A methionine, flexible and nonpolar, sits next to a phenylalanine on one helix of the target, a putative sterol carrier protein from Rhodothalassium salexigens. More methionines and an aspartate at either edge help make up the site facing our helical, 85-residue minibinder.

The target sequence, possibly one domain of the protein: MSLEDMTNSVREKVSGASLNATVKFDMGDTGVIRLIGGNPPEVDNDDAAADCTIKVAQSDLQDILDGAQDAQTAFMMGKLQVEGDMGAAMQLAGAL

The starting binder: SLEEFADAVEEFIDKLKEEFEDFDEEEVEEMLENSDSFYSSVVDDVKEKADDDEDDVEEVIEEIEELVEDFKEKLEEKLDELKNS

Here is the predicted structure of the unmutated complex.
């Protein structure tokens, strides 16, 4: 699964949502998926500063986007490492 | 608002409870180990967002504490069930 495909999936998932902060998924060498706060949030791949950074393996994020793993369980299992605005992360989890 | 944040925490925990029947022993143990860290992170976020004298900070923290403690009790009960079956 390419970064482009995952970015499009995130964009679809959040198309009906509202976010009031900037949240960044950091998949290491694979790259970044950044959500810029808005209604709906704008989604890009720019590795810039964010209010919240979620460190996650590419395969784990793919499982969440495919519906194979719920985000809340993945977080409690330690698959998501949240740095910064936790409230923004929890709002985003509800949209995925 | 802090009330919207508390609602988000409750919804987060409710989603976890929906998945209880699917958790195995290792998953429950990991969640128990992570529950105190989850609580601390959420409380820190509440305090940071409310440093301008928001009157209901203590009430929101208490609500979150109750939600997390109830969830931990459910996890402990589930763990006992898994170990006894």
């Amino acid at each position: 699964m390419s970064l482009e495909d995952m970015t499009n999936s995130v964009r679809e998932k959040v198309s009906g949502a509202s976010l009031n902060a900037t949240v960044k998924f950091d998949m290491g060498d694979t790259g970044v998926i950044r959500l810029i706060g808005g209604n709906p949030p704008e989604v890009d791949n720019d590795d810039a500063a964010a209010d919240c950074t979620i460190k996650v393996a590419q395969s784990d994020l793919q499982d969440i986007l495919d519906g194979a793993q719920d985000a809340q369980t993945a977080f409690m299992m330690g698959k998501l490492q949240v740095e910064g605005d936790m409230g923004a992360a929890m709002q985003l989890a509800g949209a995925l | 608002s802090l009330e919207e944040f508390a609602d988000a925490v409750e919804e987060f925990i409710d989603k976890l409870k929906e998945e209880f029947e699917d958790f195995d022993e290792e998953e429950v143990e990991e969640m128990l180990e992570n529950s105190d860290s989850f609580y601390s992170s959420v409380v820190d976020d509440v305090k940071e967002k409310a440093d301008d004298d928001e009157d209901d900070v203590e009430e929101v923290i208490e609500e979150i504490e109750e939600l997390v403690e109830d969830f931990k009790e459910k996890l402990e009960e589930k763990l006992d069930e898994l170990k006894n079956s």

Every structure here is computed, and each effect on binding is a prediction from an interface score, with no experiment behind it. Each trial alters the incumbent, the best binder so far, and is judged against it.

## Trial 1: position 45

Problem: What does D45K, in the binder's second helix, do to the interface?

Solution: The variant is far inferior by the score and has no reliable pose. D45 packs against target M86 and hydrogen-bonds to the backbone of target G87, despite lying near the like charge of target D85. Lysine looks attractive on charge alone, but it cannot accept a hydrogen bond as a carboxylate does. That may matter, though without a pose the cause is uncertain. D45 stays.

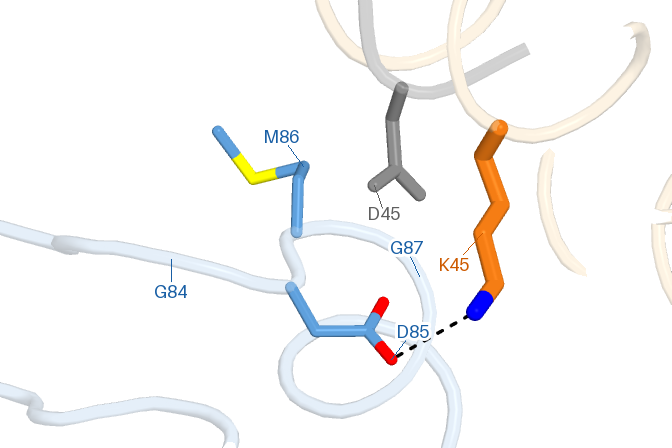
D45K near target G84, D85, M86 and G87, with the old side chain gray, the new one orange and target residues blue. Here and below, any dashes link polar atoms that lie close in one sampled model; only those that persist from model to model count as bonds in the text.

## Trial 2: position 12

Problem: How does F12V, in the first helix, fare?

Solution: The modelled interface deteriorates. F12 lies against target Q72, F75 and M76, whereas valine reaches only Q72. Other contacts shift, and binder K15 gains a salt bridge to target D70, but this apparently cannot replace a ring covering nonpolar surface. We keep F12.

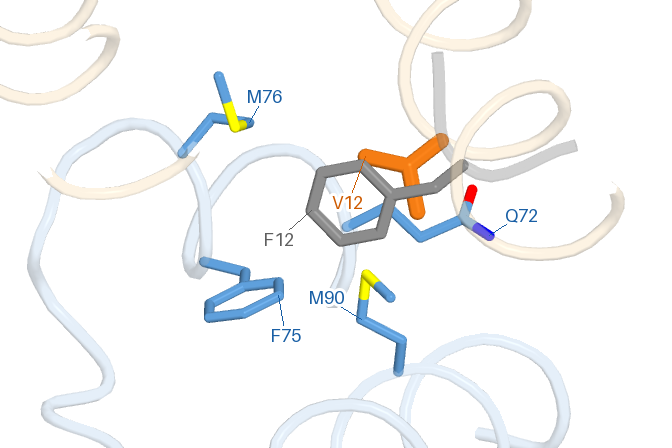
F12V beside target Q72, F75, M76 and M90.

## Trial 3: positions 5, 19 and 31

Problem: What follows from F5Y and E19S in the first helix, with M31R in the second?

Solution: The combination is far inferior by the score, and its placement on the target is uncertain. In the incumbent, F5 touches target G87, E19 lies against target D70, and M31 packs on target T73, M76 and M77. Arginine could be unwelcome among those methionines, but no single change can be blamed. All three are dropped.

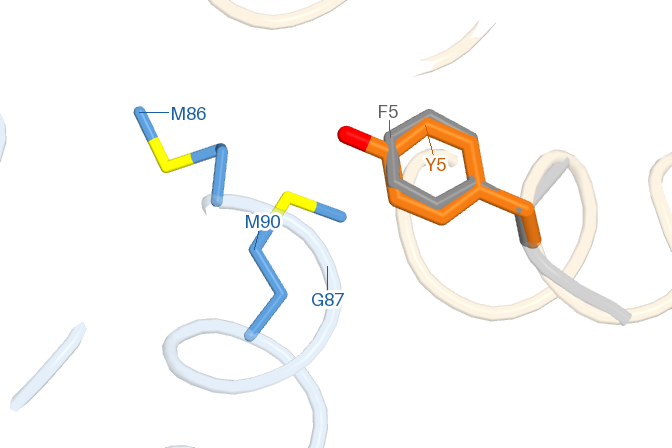
F5Y near target M86, G87 and M90, with the variant laid onto the earlier design's pose.

## Trial 4: positions 12, 15 and 34

Problem: What happens with F12W and K15L in the first helix, plus N34A in the second?

Solution: The modelled interface deteriorates sharply, leaving no trustworthy pose. The changes enlarge the ring against target Q72, F75 and M76, remove the positive charge beside target D70, and delete the amide that hydrogen-bonds to the backbone of target M76. Any of these could contribute. The incumbent stands.

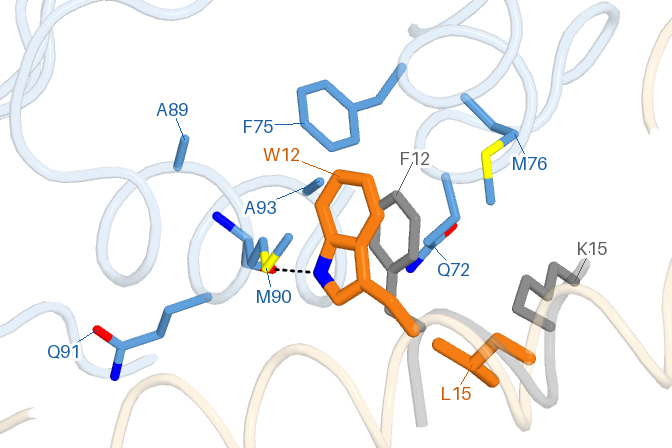
F12W and K15L with target Q72, F75, M76, A89, M90, Q91 and A93.

## Trial 5: position 8

Problem: What is the effect of A8L in the first helix?

Solution: This variant is superior by the score. Alanine only grazes target M90. Leucine extends toward target G87 and Q91 as well, though still lightly, and binder F38 gains packing on target M86. A larger nonpolar side chain plausibly fills out this edge of the interface. A8L is carried forward.

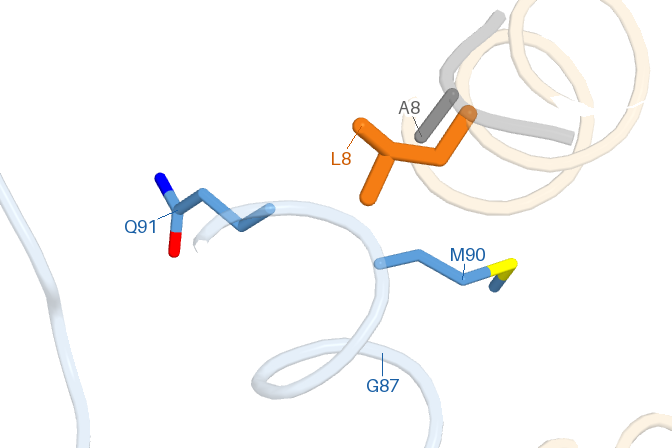
A8L near target G87, M90 and Q91.

## Trial 6: positions 15 and 45

Problem: How do K15S in the first helix and D45Y in the second perform together?

Solution: The score is about level. S15 keeps contact with target Q72 but loses D70. Y45 still packs on target D85 and M86, exchanging the hydrogen bond to the target's G87 backbone for one to D85. Binder K49 loses its salt bridge to that aspartate. Gains and losses may cancel, and neither change is kept.

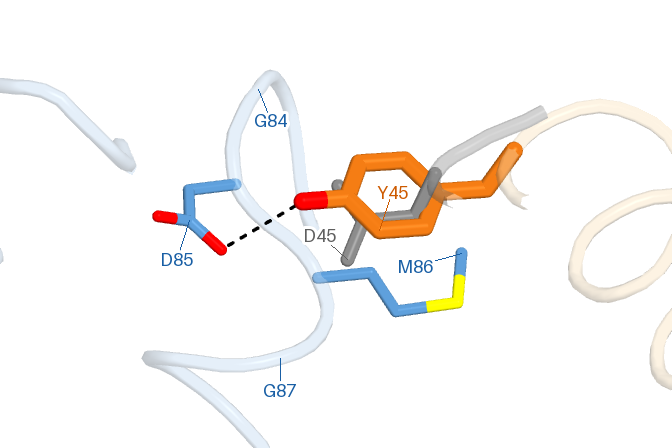
D45Y beside target G84, D85, M86 and G87.

## Trial 7: positions 30 and 41

Problem: What do E30M and S41K, both in the second helix, bring?

Solution: The modelled interface improves. M30 packs on target M77 as glutamate did, now matching one nonpolar side chain with another. Where S41 hardly reaches target M86, K41 lies along it and hydrogen-bonds to the backbone of target V82. Binder V42 also gains contact with target M90. Either change could be responsible, and both enter the incumbent.

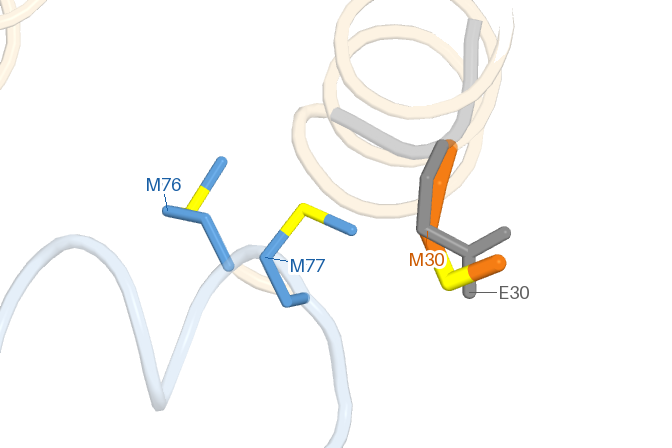
E30M beside target M76 and M77.

## Trial 8: positions 8 and 16

Problem: Where do L8I and L16Y, in the first helix, leave the design?

Solution: It is far inferior by the score. I8 retains the packing that L8 now has on target M90 and Q91. Y16 retains target Q72, T73 and M76 and adds a hydrogen bond to the Q72 backbone. However, binder M31 loses target T73 and M77. The bulkier tyrosine may crowd its neighbour, but the contacts hardly explain so large a decline, and neither change is tested alone. Both leucines stay.

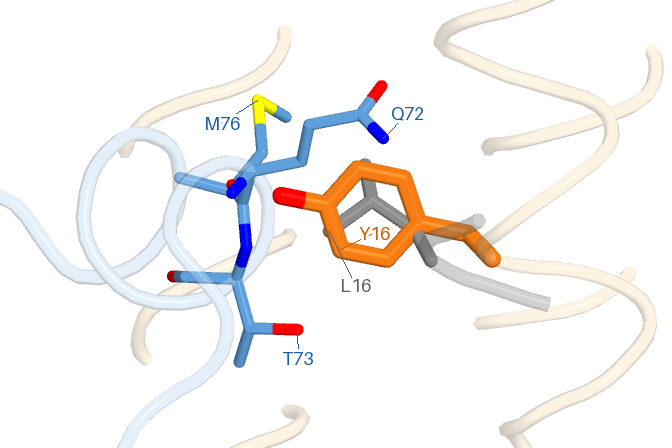
L16Y with target Q72, T73 and M76.

## Trial 9: position 35

Problem: What comes of S35T in the second helix?

Solution: The modelled interface holds steady. Serine and threonine both merely brush target M76. Binder E19 and N34 gain packing on target D70 and M76 respectively, but the extra methyl group seems to have little to cover. S35 remains.

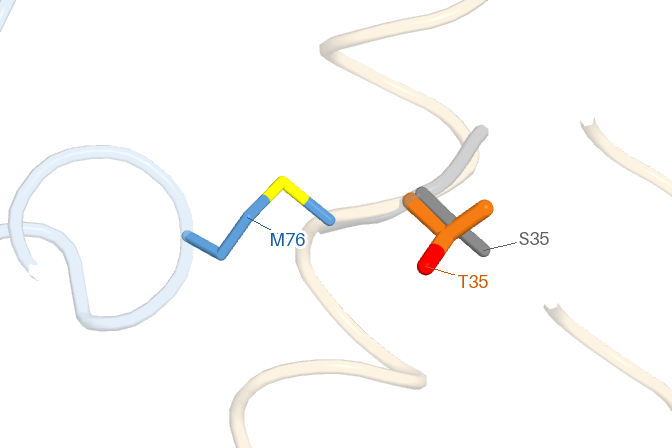
S35T near target M76.

## Trial 10: position 5

Problem: How does the design respond to F5E, early in the first helix?

Solution: The modelled interface improves. F5 at this stage touches target G87 and M90. Glutamate keeps only M90, while binder L8 settles against G87. A charged side chain may suit this end of the helix, but no new polar bond appears, and the contacts leave the gain largely unexplained. F5E is adopted.

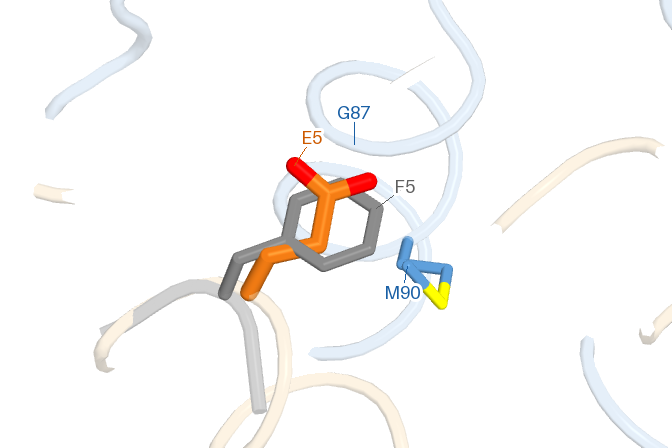
F5E near target G87 and M90.

## Trial 11: position 45

Problem: What does D45A do in the second helix?

Solution: The result is inferior by the score. Alanine removes the like charge near target D85, but gives up the packing on target M86 and the hydrogen bond to the target's G87 backbone. Binder E5 also loses target M90. Aspartate's contacts seem to be worth more than its repulsion costs, which fits the tolerance of a tyrosine that also packs and bonds here. D45 is retained.

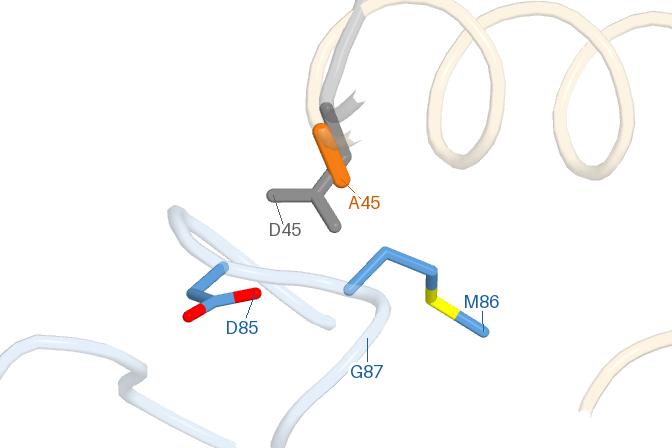
D45A beside target D85, M86 and G87.

## Trial 12: positions 9, 19 and 31

Problem: What results from V9A and E19N in the first helix, with M31A in the second?

Solution: The trio is superior by the score. N19 replaces a like-charge encounter with target D70 by a hydrogen bond. A9 largely withdraws from target M90, and A31 from target M76 and M77. Binder F12 loses target M76 but gains A93, and binder F23 gains target M77. Relieved repulsion may help, as may room for the rings to settle, but the credit cannot be divided. All three are carried forward.

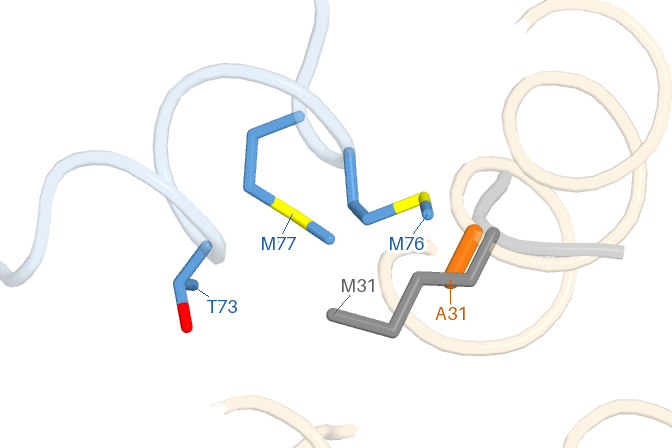
M31A near target T73, M76 and M77.

## Trial 13: positions 8, 33 and 42

Problem: How does L8Y in the first helix fare alongside E33K and V42I in the second?

Solution: The score barely moves. Y8 preserves packing on target M90 and Q91 and adds a hydrogen bond to Q91. I42 meets target M90 as valine does, and position 33 has no lasting target contact either way. Binder L16 loses target T73. The added bond brings no net gain in this company, and the incumbent stays.

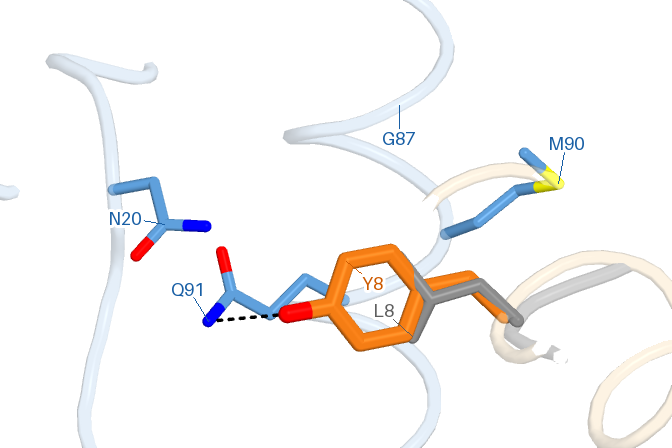
L8Y with target N20, G87, M90 and Q91.

## Trial 14: position 23

Problem: What about F23Y, in the loop between the first two helices?

Solution: The modelled interface is about as good as before. Both rings pack on target T73 and M77. The new hydroxyl hydrogen-bonds to T73, while binder L16 loses that residue. The shared ring probably does the useful work, and F23 is kept.

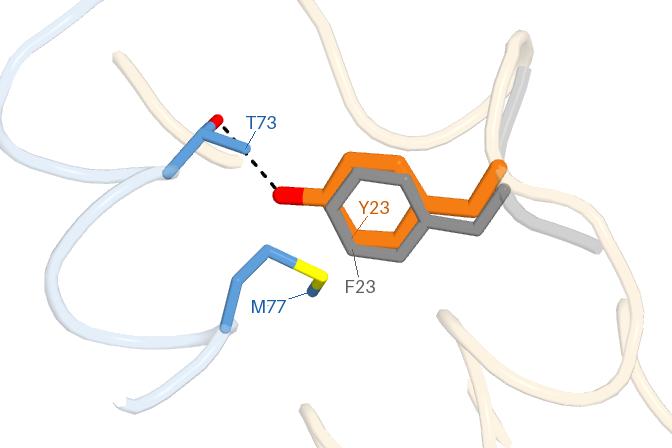
F23Y beside target T73 and M77.

## Trial 15: position 38

Problem: What is the consequence of F38L in the second helix?

Solution: The two designs are comparable by the score. F38 spans target F75, M76, M86 and M90, whereas leucine keeps only F75. Binder L8 gains target G87 and binder A9 gains target M90, which may compensate, although other contacts lapse. A residue with many neighbours can evidently be replaceable. F38 stays.

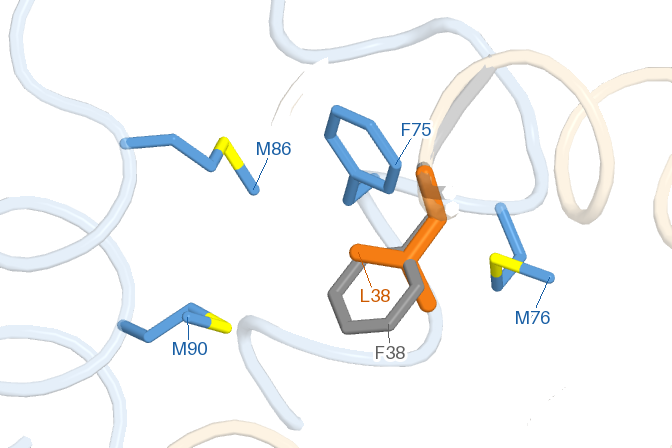
F38L among target F75, M76, M86 and M90.

## Trial 16: position 4

Problem: What does E4R do near the start of the first helix?

Solution: The score is essentially unchanged. E4 has no persistent target contact, while arginine hydrogen-bonds to target N20 and Q91. Binder L8 gains target G87, and binder E5 loses target M90. Bonds at the rim compete with water, which may limit their value. The change is not kept.

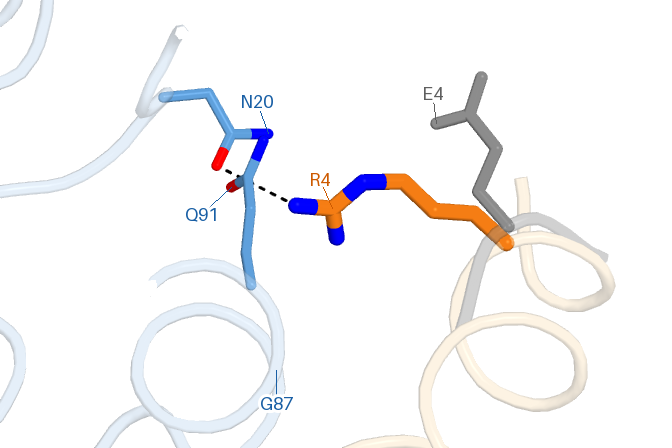
E4R near target N20, G87 and Q91.

## Trial 17: positions 23, 37 and 38

Problem: What happens when F23Y in the loop joins S37L and F38L in the second helix?

Solution: The modelled interface neither improves nor deteriorates appreciably. Y23 packs on target T73 and M77, this time without a hydrogen bond. L37 packs on target F75, which serine only skims, and L38 again keeps F75 alone. The added leucine brings no evident advantage in this combination, so the incumbent stands.

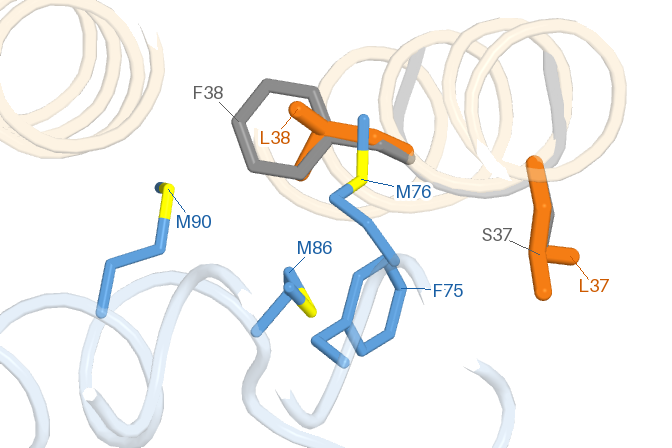
F38L and S37L with target F75, M76, M86 and M90.

## Trial 18: position 64

Problem: How does I64V, in the third helix, compare?

Solution: It is on a par by the score. Neither side chain makes steady contact with the target, and the only addition is binder D45 packing on target D85. A small trim away from the interface apparently matters little. I64 remains.

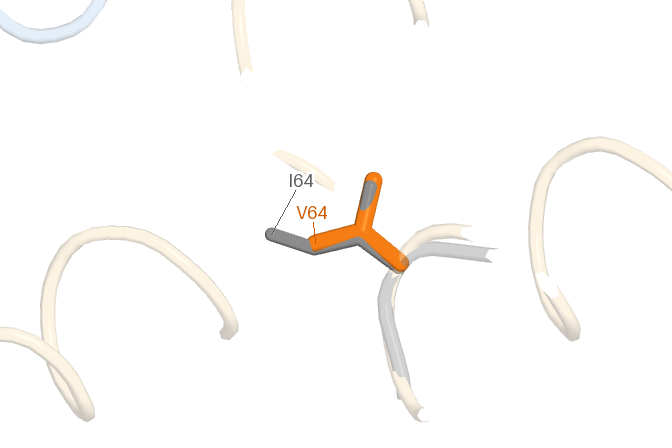
I64V, with no target residue close enough to be drawn.

## The resulting binder

The overall best is the design from trial 12, carrying F5E, A8L, V9A, E19N, E30M, M31A and S41K. It is far superior to the start by the score, and its interface is predicted with confidence.

Its sequence: SLEEEADLAEEFIDKLKENFEDFDEEEVEMALENSDSFYSKVVDDVKEKADDDEDDVEEVIEEIEELVEDFKEKLEEKLDELKNS

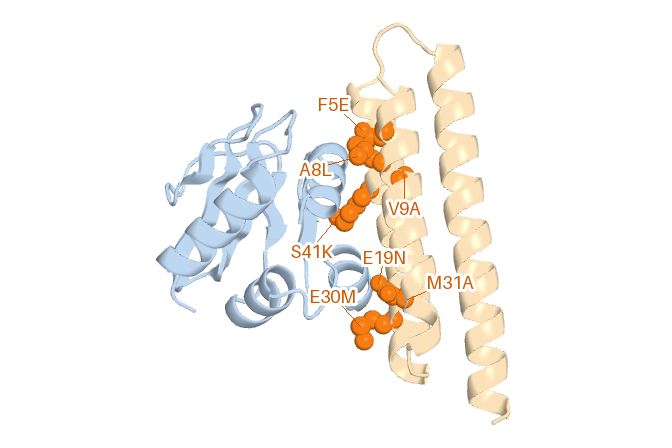
The whole final complex, with the target pale blue, the binder pale orange and side chains that differ from the start as orange spheres.

## What this target wants

The predictions favor nonpolar cover over the target's F75 and methionines. Phenylalanine suits binder position 12, and leucine is preferred to alanine at 8, beside target M90 and Q91. Binder L16, F23 and M30 cover the stretch from target Q72 to M77. Position 38 accepts phenylalanine or leucine, and 23 either phenylalanine or tyrosine.

Around that patch, the favored design has polar partners: N19 for target D70, K49 for target D85, and N34, K41 and D45 for the target backbone at M76, V82 and G87. Glutamate is preferred to phenylalanine at 5. Support for M30 and K41, and for N19 with the small A9 and A31, comes only from grouped changes.

The predictions argue against valine at 12, lysine or alanine at 45, and the combinations L8I/L16Y, F5Y/E19S/M31R and F12W/K15L/N34A. They also give little reason to pursue extra hydrogen bonds from positions 4, 8 or 23, or to reverse a charge merely because a like charge lies nearby.